# A nanobody against a Pseudomonadota acyltransferase family protein

A strand threonine lay amid the target site, a polar side chain among valines and glycines, with acidic loop residues nearby. The target was an acyltransferase family protein from Pseudomonadota, and the binder was a nanobody.

Target sequence: MIRKNPSGDLPLIAESAYVDKTAIICGKVVIGEFSSIAHRSIVHGPCTVGNRVFIGFNSVLFNCVVGDGCVVRHNSVVDGRDLPEAFYVPSTTRIGPNTDLSQYPPVSVSASEFSEDVARTNVDLVRGYKALQNEF

Starting nanobody: QVQLVESGGGLVRPGGSLRLSCAASGSISRFLIMGWYRQAPGKQRELVARITAVDMTRYADSVKGRFTISRDNAKNAVYLQMNSLKPEDTAVYYCNAKAFSGTSKNYWGQGTQVTVSS

Predicted complex (target, then binder):
Amino acid sequence: MIRKNPSGDLPLIAESAYVDKTAIICGKVVIGEFSSIAHRSIVHGPCTVGNRVFIGFNSVLFNCVVGDGCVVRHNSVVDGRDLPEAFYVPSTTRIGPNTDLSQYPPVSVSASEFSEDVARTNVDLVRGYKALQNEF
Amino acid sequence: QVQLVESGGGLVRPGGSLRLSCAASGSISRFLIMGWYRQAPGKQRELVARITAVDMTRYADSVKGRFTISRDNAKNAVYLQMNSLKPEDTAVYYCNAKAFSGTSKNYWGQGTQVTVSS
């Protein structure tokens, strides 16, 4: 669901991005090419989501800039903190304004490989979910 | 394709002000992020300020309160107002932009010299 905020701002989302029907994208949000916003996730503006980003199930973004190639795993929150390119957020993680990002593993080969895998499968996911939309 | 053209650099005394401009030319309609980096002789290039398509700003600690970044969507331009300039601000300033589409390409201008000297 893509929604305006009370000020009338509407998200700007790249055509190649996948946004699940159960996700909520609201307000001053931009989402780049080949990014995936998965089931039940929330992206509430102001947010800038870069290219080739994966936002996992039931995750929340608020007031953040998420660099290209980032992976935010399931049930995680990024609130008031920018993520550098290719940063990996494990499942069930809370990133706030004062979080020391160095306490998480440095951007690694596994995070880069995961981002590439998500980009490769994004087309298949869009095709699959478009087929399901036609059943409703 | 896309060219970024900086302007507004020059020589100024300490405490003075300059306004840098960066305009995008070519066939691009939007950027996710635009910003300014600087490089002094013998030093690494560092972020000065950036602004996103939804006006989220970030500044280097060394320039907070003195520099202001802004953008103009109609002109595909970004500006850097630099006040209370110090000798340490002397550098080549480069405009940077990240495209909304494509392969996450970063575009760089050729740079404009800012010199702060008494």

All structures and binding effects came from computation rather than measurement. Numbering ran sequentially along each chain, not by an antibody scheme. Each variant was made from the best design so far, called the parent, and all substitutions were in the binder.

## 1. Leu32→Gln

Leu32, in CDR1, rested against target Val30, Gly32 and Gly50. Glutamine was predicted to impair binding severely. No reliable pose emerged, perhaps because this patch could not satisfy a buried amide.

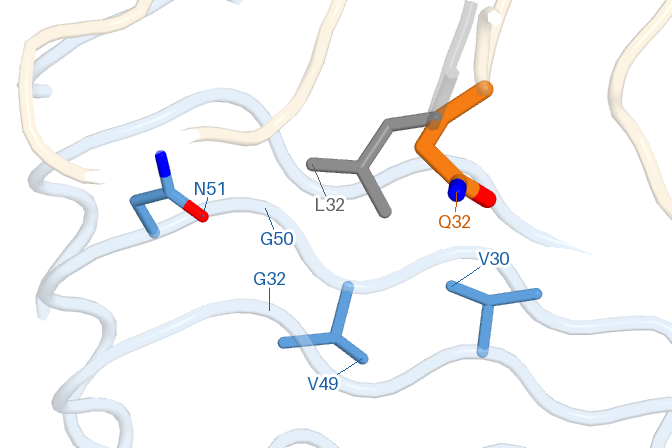
Leu32→Gln near target Val30, Gly32 and Gly50, with the old side chain gray, the new one orange and target residues blue. In every panel, a dashed line is a polar contact in that particular model; a bond that most other predictions lack is treated as absent in the text.

## 2. Thr52→His and Lys98→Leu

Thr52 in CDR2 hydrogen-bonded to target Thr48, while Lys98 in CDR3 formed salt bridges with target Asp68 and Glu85. The pair was computed to be highly unfavorable. The nanobody could not be placed with confidence; histidine's bulk, the lost charge or both may have been responsible.

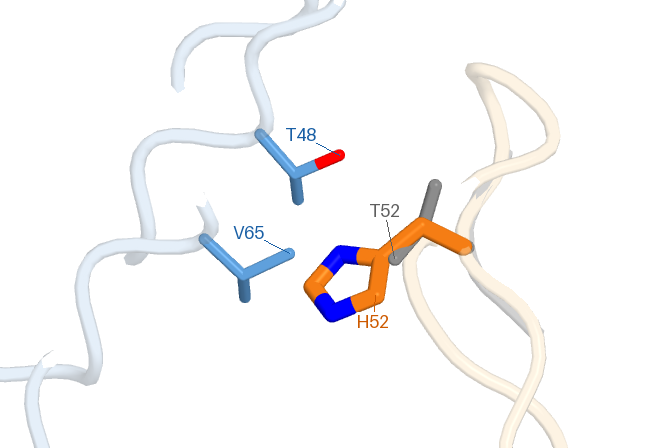
Thr52→His, overlaid on the parent's pose, beside target Thr48 and Val65.

## 3. Arg30→Ser

Arg30 in CDR1 leaned on target Leu12. Serine left predicted binding essentially unchanged and was not kept. It made no lasting contact, suggesting that the arginine had contributed little.

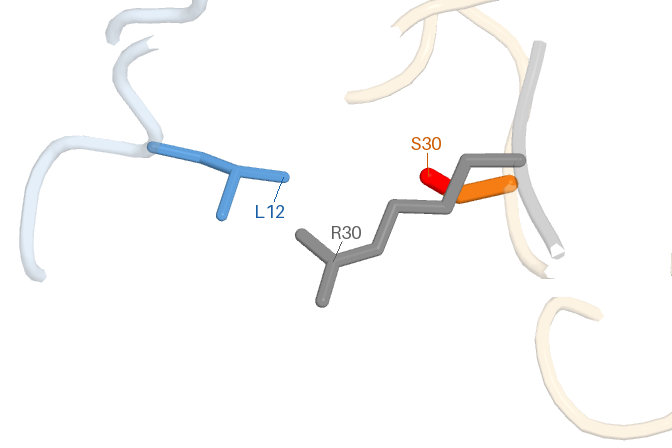
Arg30→Ser beside target Leu12.

## 4. Met56→Gln

Met56 in CDR2 lay against target Pro46, Cys47, Asn63, Cys64 and Val65. The substitution was predicted to improve binding, and this variant became the parent. Glutamine retained much of the packing and added hydrogen bonds to the target backbone at Pro46, Thr48 and Cys64, and to the Thr48 side chain. Its amide probably satisfied polar groups that methionine had merely covered.

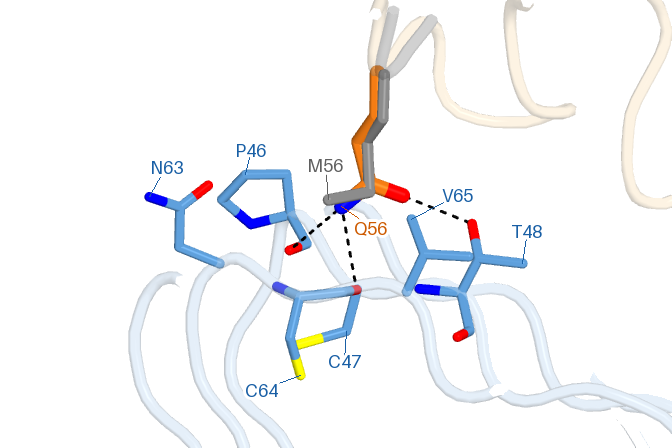
Met56→Gln among target Pro46, Thr48 and Cys64.

## 5. Val54→Phe

Val54 in CDR2 touched target Lys28, Val29 and Val30. Phenylalanine was computed to be strongly unfavorable. It yielded no dependable complex, possibly because the ring was too large for the space against the strand.

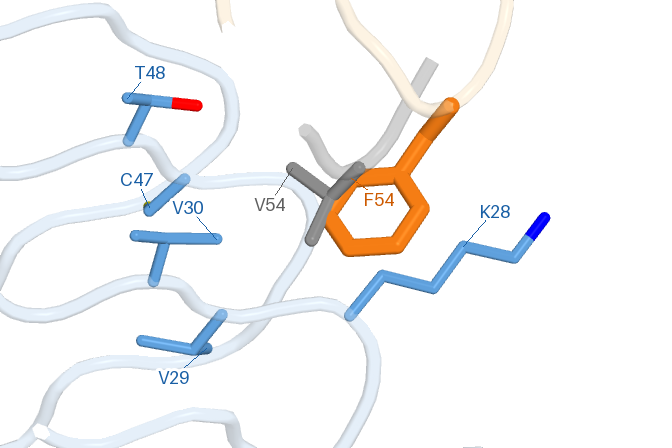
Val54→Phe near target Lys28, Val29 and Val30.

## 6. Phe100→Leu

Phe100 in CDR3 covered target Leu12, Ala14, Val30, Ile31 and Gly32. Leucine was computed to be about neutral, so the parent stayed. Only the contact with target Gly32 survived, implying that the ring's broad coverage was dispensable.

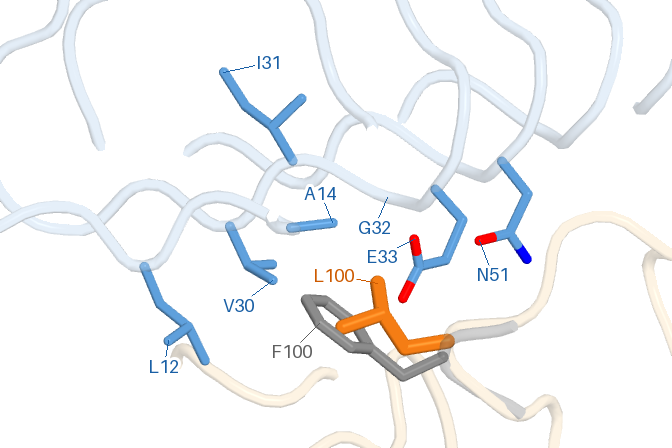
Phe100→Leu with target Leu12, Val30 and Gly32.

## 7. Thr52→Pro

The parent's Thr52 sat against target Thr48 and hydrogen-bonded to it. Proline was predicted to impair binding greatly, leaving the pose uncertain. It removed the hydroxyl and may also have distorted the CDR2 backbone.

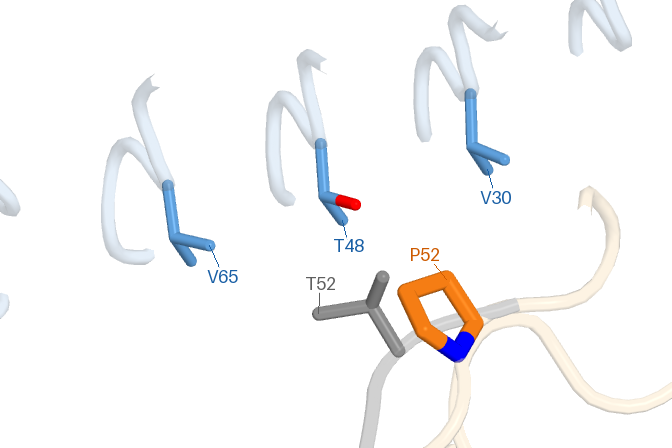
Thr52→Pro near target Val30, Thr48 and Val65.

## 8. Lys98→Tyr and Ala99→Asn

In CDR3, Lys98 paired with target Asp68 and Glu85, and Ala99 grazed target Asn51. Together the substitutions were computed to be very unfavorable. Tyr98 hydrogen-bonded to the same acids, while Asn99 found no steady partner.

The nanobody also shifted: its Phe31 met target Val30, and its Arg58 bonded to the target backbone at Asn63 and Gly80. Meanwhile, its Leu32 and Thr52 lost target Val30 and Thr48, respectively. The new contacts apparently could not replace the old, though neither substitution was isolated.

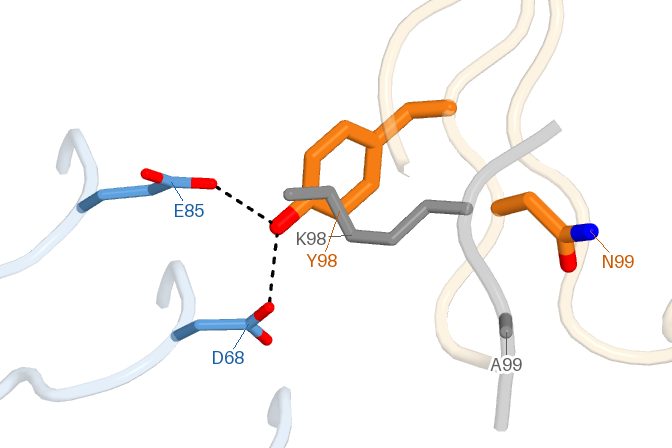
Lys98→Tyr and Ala99→Asn with target Asp68 and Glu85.

## 9. Leu32→Phe and Gln56→Met

Leu32 contacted target Val30 and Gly50, and Gln56 hydrogen-bonded to target Pro46, Thr48 and Cys64. This combination was predicted to impair binding sharply and gave no trustworthy pose. Methionine gave up the amide, but the starting design had docked with it, so crowding by Phe32 was the likelier cause of the lost pose.

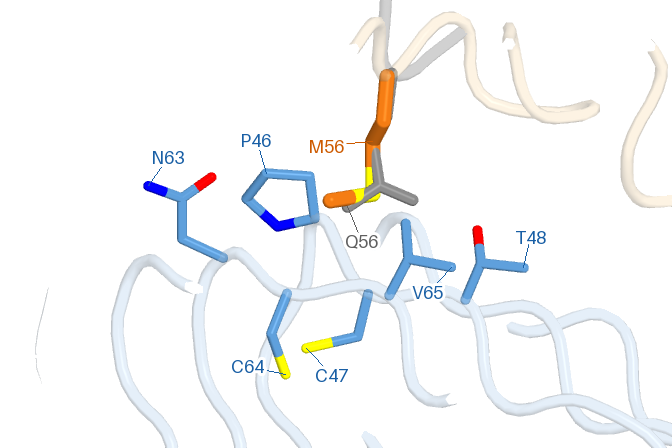
Gln56→Met among target Pro46, Thr48 and Cys64.

## 10. Thr52→Gly and Arg58→Gly

Within CDR2, Thr52 bonded to target Thr48 and Arg58 formed a salt bridge with target Asp82. Removing both side chains was computed to be highly unfavorable. No convincing complex remained, which could have reflected lost polar contacts, a looser loop or both.

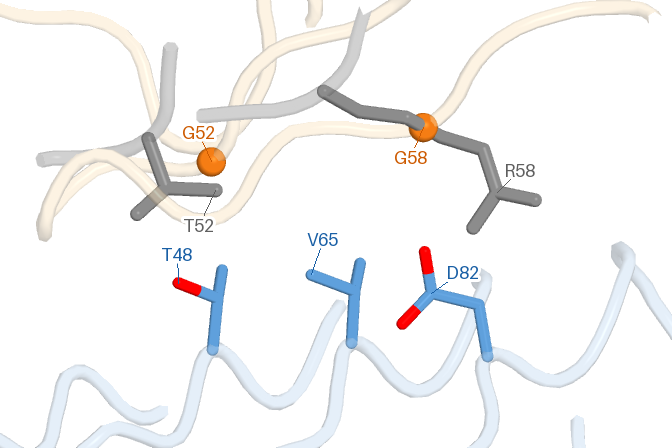
Thr52→Gly and Arg58→Gly with target Thr48, Val65 and Asp82.

## 11. Phe100→Trp

The Phe100 ring spanned target Leu12, Ala14 and Val30 through Gly32. Predicted binding hardly moved with tryptophan, and the parent was retained. The larger ring lay on target Leu12, Ile13, Ala14 and Val30, so extra aromatic surface seemed tolerated but unrewarded.

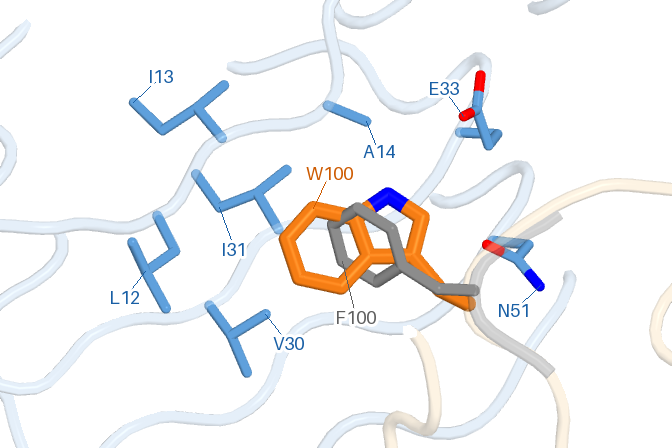
Phe100→Trp near target Leu12, Ile13, Ala14 and Val30.

## 12. Ile33→Met and Ser104→Gly

Ile33 in CDR1 brushed target Val65, and Ser104 in CDR3 hydrogen-bonded to target Asp68. The pair was computed to be favorable, and both were carried forward. Met33 only skimmed target Thr48 and Val65, as Gly104 did target Asn51 and Asp68. However, binder Leu32 gained contact with target Gly32, and binder Arg50 with target Val65. The loops may have settled closer, but neither substitution could be credited alone.

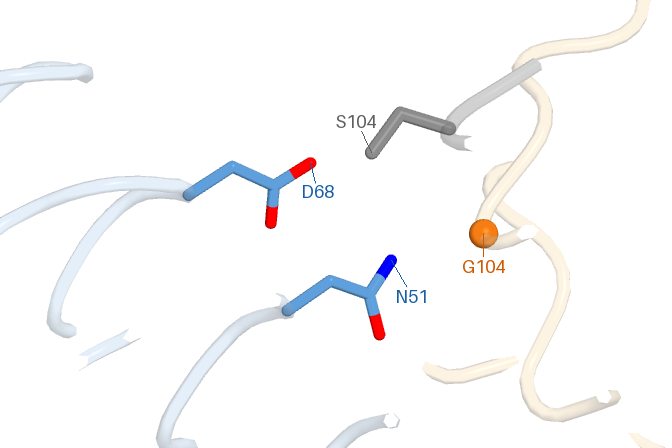
Ser104→Gly beside target Asn51 and Asp68.

## 13. Phe100→Leu

In the updated parent, Phe100 touched target Leu12, Ile13, Ala14 and Val30. Leucine was again computed to be roughly neutral and was not adopted. It reached target Leu12 and Val30, and binder Val54 also picked up target Val30. A smaller hydrophobic group apparently sufficed.

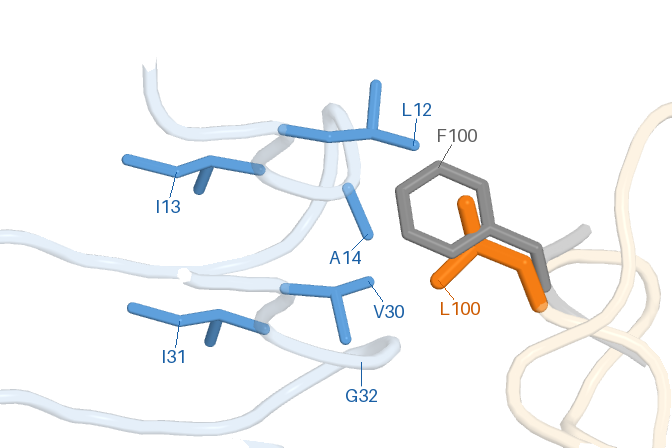
Phe100→Leu with target Leu12, Ile13, Ala14 and Val30.

## 14. Ala99→Trp

Ala99 made only glancing contact with target Asn51. Tryptophan was predicted to impair binding. Its contact was equally marginal, so the interface contacts did not explain the result.

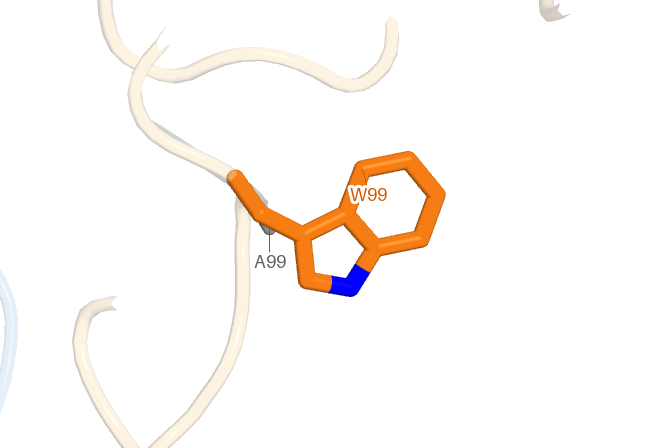
Ala99→Trp, with no target residue near enough to draw.

## 15. Arg30→Tyr and Arg58→Gln

Arg30 rested on target Leu12, while Arg58 paired with target Asp82. The variant was computed to be unfavorable. Tyr30 preserved the leucine contact, but Gln58 scarcely reached the aspartate, and binder Arg50 lost both target Val65 and its own salt bridge to Asp82. Lost charge pairing was a plausible cause, although neither substitution was tested alone.

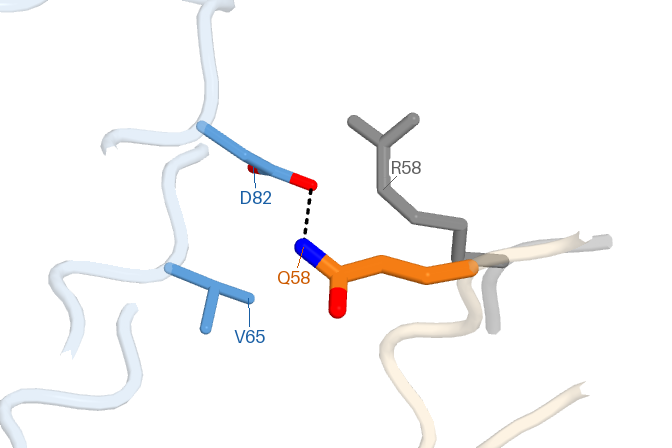
Arg58→Gln near target Val65 and Asp82.

## 16. Phe100→Met

Phe100 still lay across target Leu12, Ile13, Ala14 and Val30. Methionine was predicted to improve binding and entered the parent. It contacted target Ala14, Val30 and Gly32. Elsewhere in the binder, Val54 gained target Val30 and the Ala99 backbone hydrogen-bonded to target Asn51, while Arg50 lost target Val65. A flexible, unbranched chain may have let CDR3 settle in a way that leucine and the rings did not.

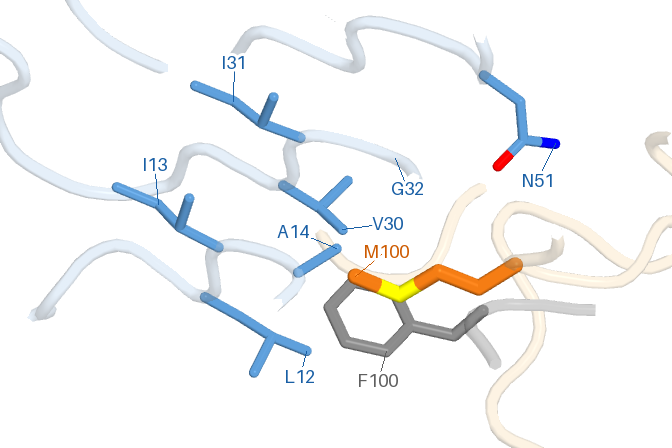
Phe100→Met with target Ala14, Val30, Gly32 and Asn51.

## 17. Gln56→Ser

Gln56 hydrogen-bonded to target Pro46, Thr48 and Cys64 and lay against Cys47 and Val65. Shortening it to serine was computed to be strongly unfavorable. The pose became unreliable, probably because serine, though polar, could not span those partners.

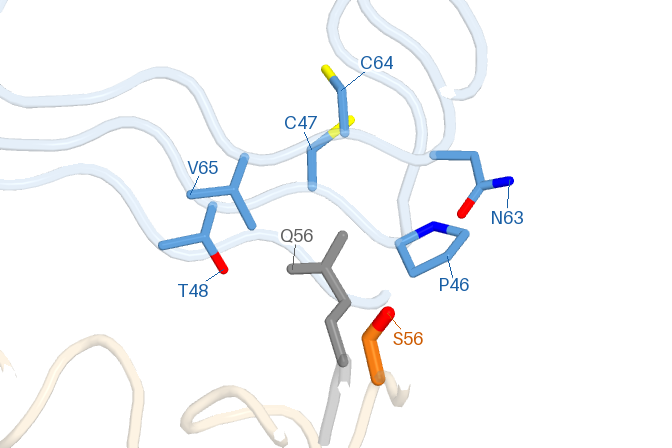
Gln56→Ser among target Pro46, Thr48 and Cys64.

## The final design and what the predictions favored

Variant 16 was the best overall, carrying Ile33→Met, Met56→Gln, Phe100→Met and Ser104→Gly. It was predicted to bind far better than the starting nanobody, with a confidently modelled interface.

Final nanobody: QVQLVESGGGLVRPGGSLRLSCAASGSISRFLMMGWYRQAPGKQRELVARITAVDQTRYADSVKGRFTISRDNAKNAVYLQMNSLKPEDTAVYYCNAKAMSGTGKNYWGQGTQVTVSS

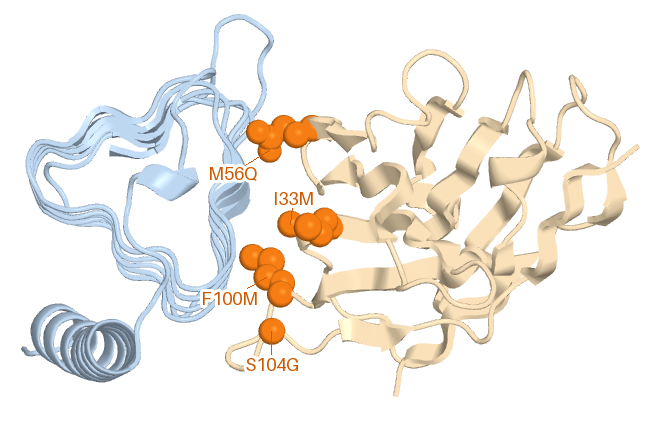
The final complex, with the target pale blue, the binder pale orange and side chains that differ from the start as orange spheres.

In CDR2, the predictions favored a long amide at binder position 56 to reach the target backbone around Thr48, supported by threonine at binder position 52. Beside target Val30, they preferred aliphatic side chains, the binder's Leu32 and Val54. Positive charges at binder positions 50 and 58 matched target Asp82, as binder Lys98 matched target Asp68 and Glu85, though no variant changed one of these charges alone.

Binder position 100 accepted several hydrophobic residues, with methionine favored, and the neighboring CDR3 backbone bonded to target Asn51 and Arg52. The binder's Met33 and Gly104 were favored as a pair, and its position 30 tolerated serine. The predictions argued against aromatic bulk at binder positions 54, 99 and probably 32, glutamine at 32, proline at 52, a short side chain at 56 and, more tentatively, giving up the salt bridges.